Engineer: The target is a GreA/GreB family elongation factor from Geminicoccus: MSRAFVKETDDDTADALPDRPVSTERNLVTPSGYRQIEERLAYWRAQDMNAPADDLTAKARIARELRYWTARWSSAELIEPPAEPEQVVFGTTVTLRHPDDRMQVISLVGEDESAPEDGRIAWTAPLARALIGLEEGEVVRFHDEDLEIVTIEPVAESVG

The starting minibinder is: NNPPPVTEEELEEIWEELMEAIEAFPYGDTELFSEFQIEQMKEEIIELIIIYLILFFRYIKNQ

How does it sit?

Analyst: Every structure and binding change here comes from computer prediction, with nothing measured in a lab. The binder's second helix lies along target L17 to S23 and the target helix bearing T57, R61, R64 and Y68. Binder E47 forms salt bridges with target R61 and R64, while E17, on the first helix, also pairs with R61. In the connecting loop, binder E31 makes a backbone-to-backbone hydrogen bond with target L127, and L32 nestles against target P116, I121 and L127.

Engineer: What affinity change is expected for I54L?

Analyst: None to speak of. Binder I54, on the second helix, only grazes target T57, and leucine rests on target T13 instead. One peripheral contact seems as good as the other, so the starting design remains the incumbent.

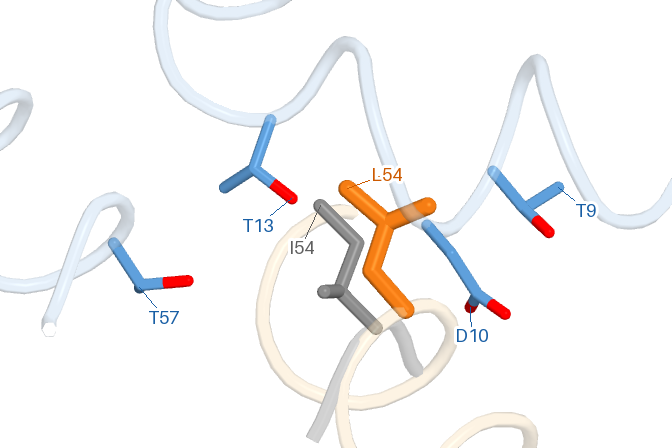
I54L is shown near target T9, D10, T13 and T57, with the old side chain gray, the new one orange and target residues blue. Here and below, any dashes link polar atoms that lie close in one sampled model; only those that persist from model to model count as bonds in the text.

Engineer: Would a variant with P4H, F33M and L48Q bind less well than the incumbent?

Analyst: Yes, less well by prediction, so it is dropped. The original loop residues P4 and F33 lie against target D54 and P116 respectively, and helical L48 brushes target R61. The variant has no reliable docked arrangement, so I can't describe new contacts or blame one edit.

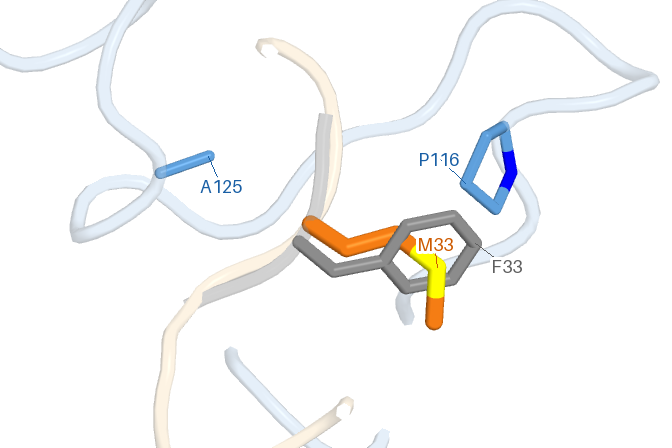
F33M is shown with target P116 and A125.

Engineer: If the incumbent acquires T30V, which way does binding move?

Analyst: Downward, most likely, and we leave it out. Binder T30, in the loop, has only glancing contact with target P126, and with valine the complex can't be placed confidently. The hydroxyl may help shape the loop, but the contacts don't explain the loss.

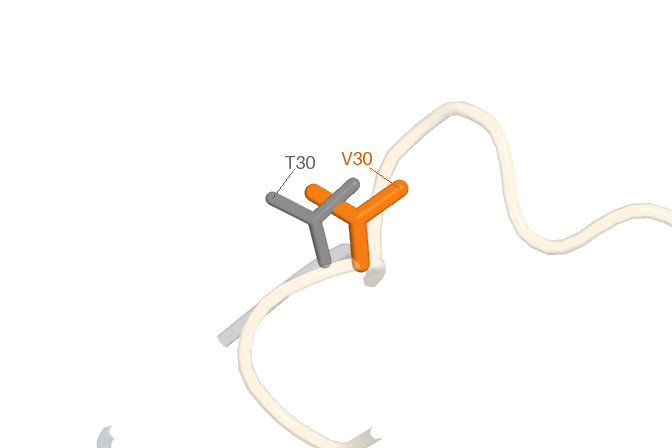
T30V is shown with no target residue near enough to draw.

Engineer: Give me a call on E39M, I50A and I54F together: keep, cut or indifferent?

Analyst: Cut; predicted binding worsens. All three sit on the second helix, where E39 touches target P21, I50 covers target L17, and I54 skims target T57. Alanine could give up packing and phenylalanine could crowd the edge, but the variant's placement is too uncertain to tell.

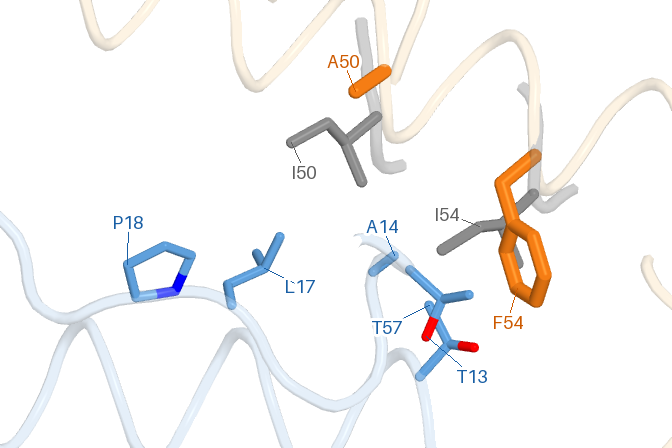
I54F and I50A are shown with target T13, A14, L17, P18 and T57.

Engineer: How would you classify E47M: enhancing, neutral or detrimental?

Analyst: Strongly enhancing in the prediction, and it becomes the incumbent. Glutamate in the middle of the second helix pairs with target R61 and R64, but also sits near the like charge of target E65. Methionine packs against target L17 and both arginines, whose long stems offer a nonpolar surface. Binder E44 now takes up a salt bridge with R64, though it too is close to E65. I infer that this pocket rewards hydrophobic filling more than charge pairing.

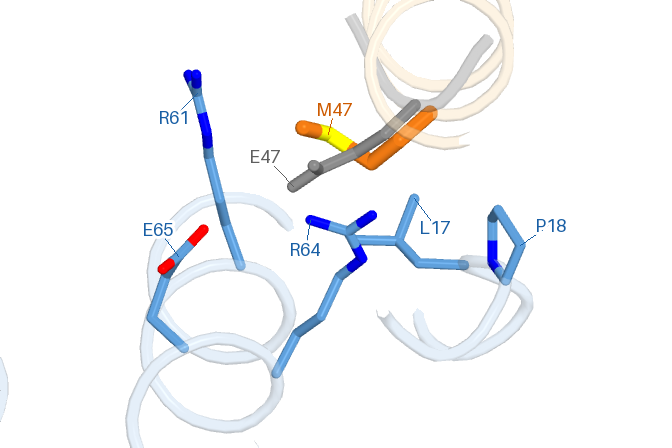
E47M is shown with target L17, P18, R61, R64 and E65.

Engineer: What do you expect E39Q to do to affinity?

Analyst: Very little, so it isn't adopted. In the incumbent, binder E39 only just reaches target P21, and glutamine settles more fully against it. Proline has no charge to pair with, which may be why acid and amide serve equally.

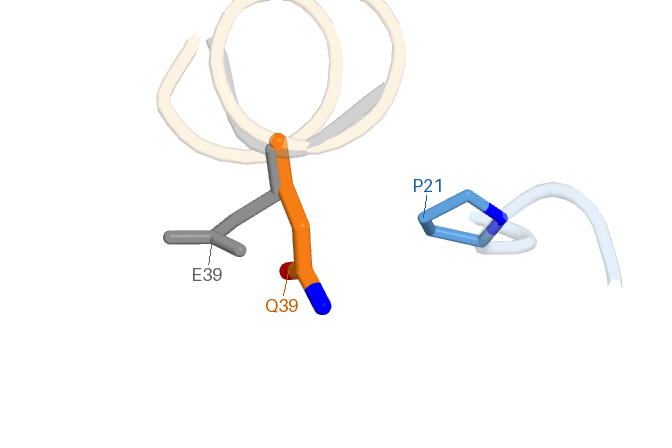
E39Q is shown beside target P21.

Engineer: Would F36L, Q37N and I51L together weaken binding?

Analyst: No, the variant is predicted to bind about as well, and the incumbent stays. Along the second helix, L36 keeps phenylalanine's contact with target S23 and adds P21 and E111. N37 preserves glutamine's hydrogen bonds to target S114 and the E111 backbone. L51 holds target R61 but trades L17 for T57. Elsewhere, binder Q40 stops packing against target Y68, and M47 against R61. Gains and losses may cancel.

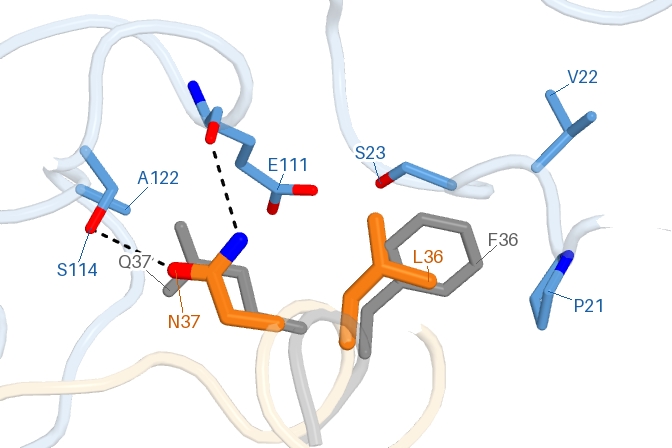
F36L and Q37N are shown with target P21, V22, S23, E111, S114 and A122.

Engineer: Suppose the incumbent takes on E31D, F33Y and Q40N. Where does binding go?

Analyst: Upward, most likely, and all three carry forward. In the loop, D31 retains the backbone bond to target L127 and the contact with F142, while adding packing and a hydrogen bond with H143. Y33 lies on target P116 as phenylalanine does. On the helix, N40 keeps the bond to the target P21 backbone, gives up Y68, and touches and bonds to R20. Binder Q37 also gains packing against target E111. The shorter polar side chains may fit their partners better, but no edit can be credited alone.

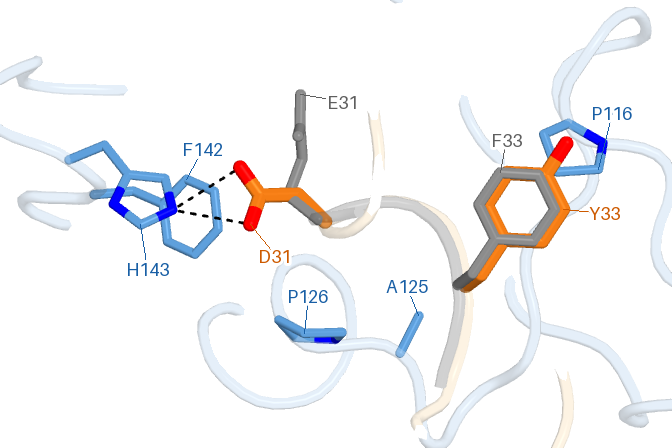
E31D and F33Y are shown with target P116, A125, P126, F142 and H143.

Engineer: And F36N: keep, cut or indifferent?

Analyst: Keep; modelled binding improves, making this the incumbent. Phenylalanine, near the start of the second helix, spreads over target P21, V22, S23, Y68 and E111. Asparagine still touches P21 and S23, and hydrogen-bonds to E111 and the P21 backbone. This patch apparently values an amide that satisfies its polar groups over a ring that covers them.

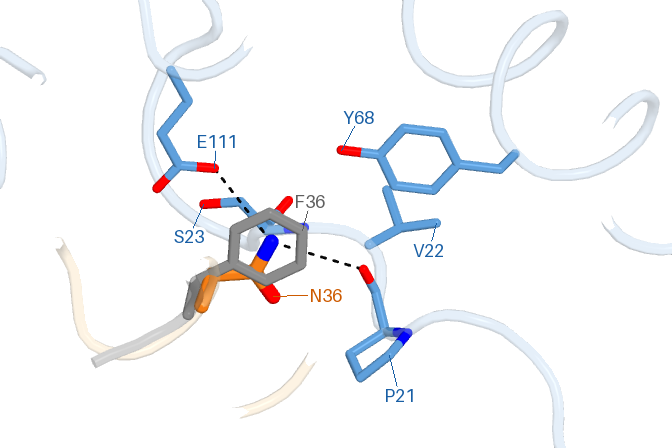
F36N is shown with target P21, V22, S23, Y68 and E111.

Engineer: Is P4R enhancing, neutral or detrimental?

Analyst: Neutral, as computed, so proline stays. In the binder's N-terminal loop it hardly meets target D54, whereas arginine forms a salt bridge with target D55. A charge pair on a probably mobile, water-exposed tail may be worth little.

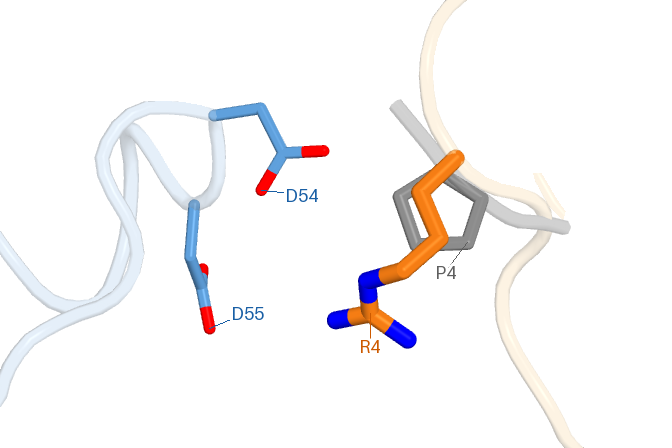
P4R is shown with target D54 and D55.

Engineer: What is the expected affinity change for N40F?

Analyst: A decrease, so asparagine stays. Its hydrogen bonds to target R20 and the P21 backbone give way to a ring that merely leans on those residues. Binder Q37 also loses its packing against target E111, and binder E43 its backbone-mediated bond with target R64. The position seems to need a hydrogen-bonding side chain.

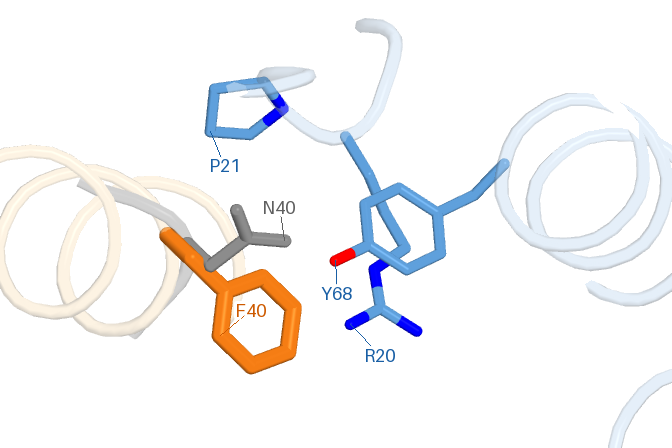
N40F is shown with target R20, P21 and Y68.

Engineer: Would a variant carrying E17R, L32I and L48K bind less well?

Analyst: Yes, the prediction is weaker, and it is set aside. Binder R17 loses glutamate's salt bridge with target R61, and K48 loses leucine's faint contact there. Neither finds a lasting partner, and both bring positive charge toward an arginine-bearing face. In the loop, I32 keeps target P116 and I121 but loses L127. The bonds from binder N36 to target E111 and from binder E43 to target R64 also go. Any of these could contribute.

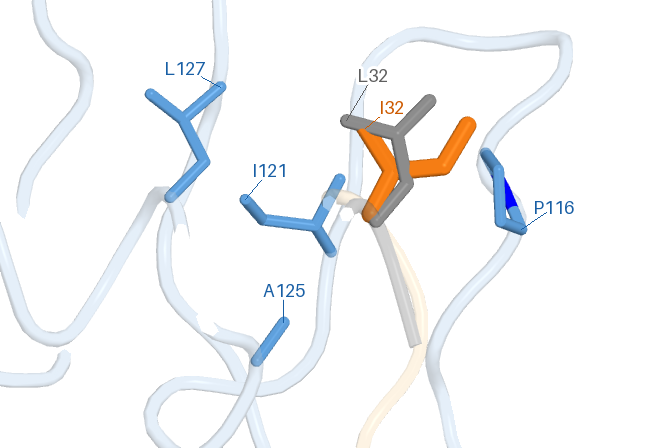
L32I is shown with target P116, I121, A125 and L127.

Engineer: With K61R in the binder, which way would binding move?

Analyst: Probably nowhere, so the incumbent stands. Near the end of the second helix, neither lysine nor arginine contacts the target consistently. Binder N36 stops packing against target P21, at no evident cost.

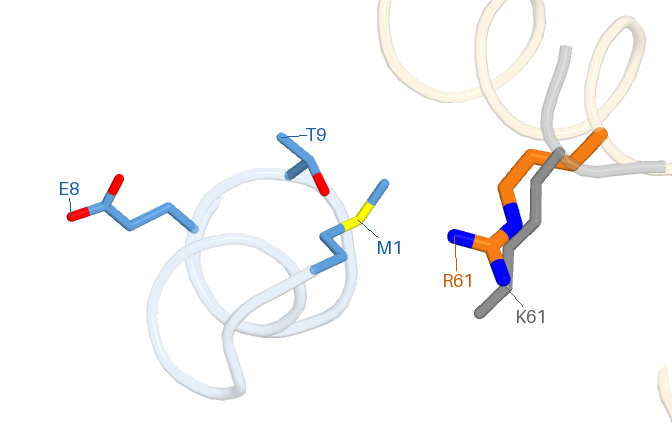
Binder K61R is shown with target M1, E8 and T9.

Engineer: What is your call on M47F?

Analyst: Indifferent; predicted binding is flat, and methionine remains. Phenylalanine meets the same target L17, R61 and R64, supporting the idea that nonpolar bulk matters here. Binder N36 loses its bond and packing with target P21, and binder E43 its bond with R64, so those contacts may not be essential.

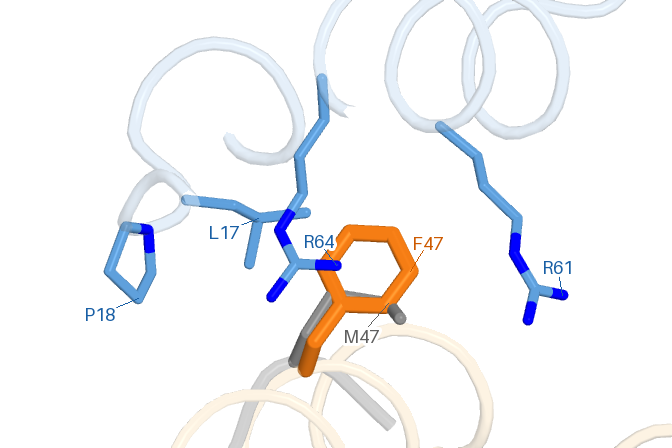
M47F is shown with target L17, P18, R61 and R64.

Engineer: How do you classify I51N?

Analyst: Detrimental in the prediction, so it is rejected. Isoleucine, one helical turn beyond M47, packs against target L17 and R61, while asparagine reaches only T57. The earlier variant with leucine also loses L17 without a net cost, but keeps R61. That suggests a need for a nonpolar side chain against the arginine's stem.

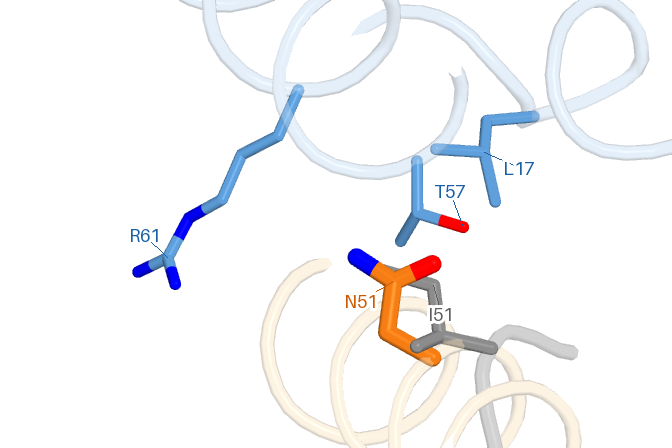
I51N is shown with target L17, T57 and R61.

Engineer: What change in affinity should R58S bring?

Analyst: Essentially none is predicted, and it isn't taken up. Arginine, late in the second helix, scarcely reaches target T57, and serine has no stable contact. Binder I50 gains packing with target P18, while binder L32 loses it with L127 and N36 with P21. Position 58 appears to contribute little.

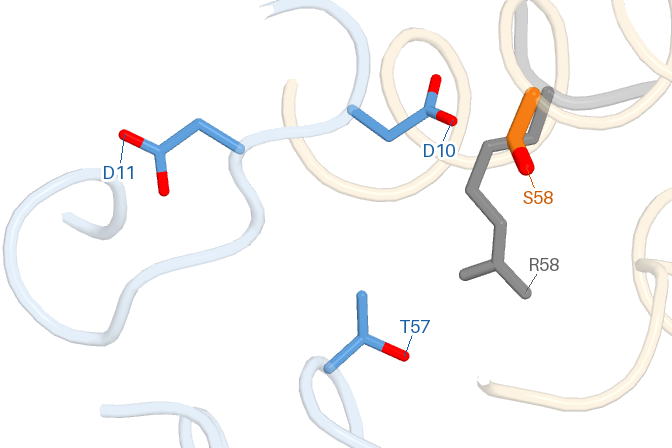
R58S is shown with target D10, D11 and T57.

Engineer: Which design comes out best overall?

Analyst: The one carrying E31D, F33Y, F36N, Q40N and E47M. It is predicted to bind far better than the start, with a confidently modelled interface: NNPPPVTEEELEEIWEELMEAIEAFPYGDTDLYSENQIENMKEEIIMLIIIYLILFFRYIKNQ

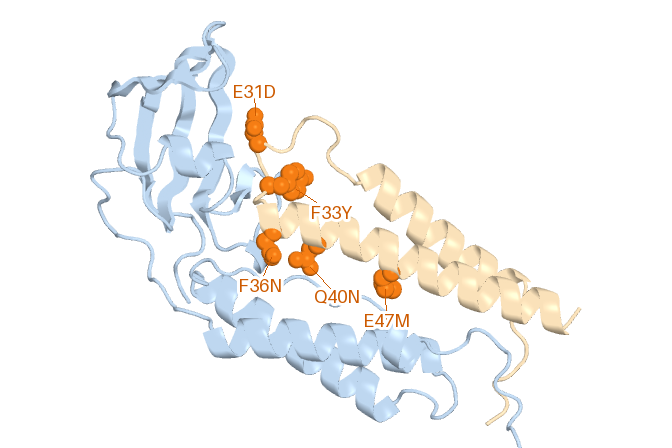
The final complex is shown with the target pale blue, the binder pale orange and the side chains that differ from the start as orange spheres.

Engineer: So what does this target want from a binder?

Analyst: The predictions favor a hydrophobic patch against target L17, R61 and R64, with methionine or phenylalanine at binder 47 and an aliphatic residue at 51, flanked by I50. Acidic binder E17 and E44 pair with those arginines. Around target R20, P21, E111 and S114, they favor hydrogen-bonding amides at binder 36, 37 and 40. The best design's loop adds D31 at target H143 and L127, with L32 and Y33 against P116, though their separate contributions are unresolved.

The predictions argue against glutamate at binder 47, phenylalanine at 36 or 40, asparagine at 51 and valine at 30. Adding positive charge near target R61 is suspect, on evidence from combined edits only. The single edits tried at binder 4, 39, 54, 58 and 61 leave predicted binding about where it is.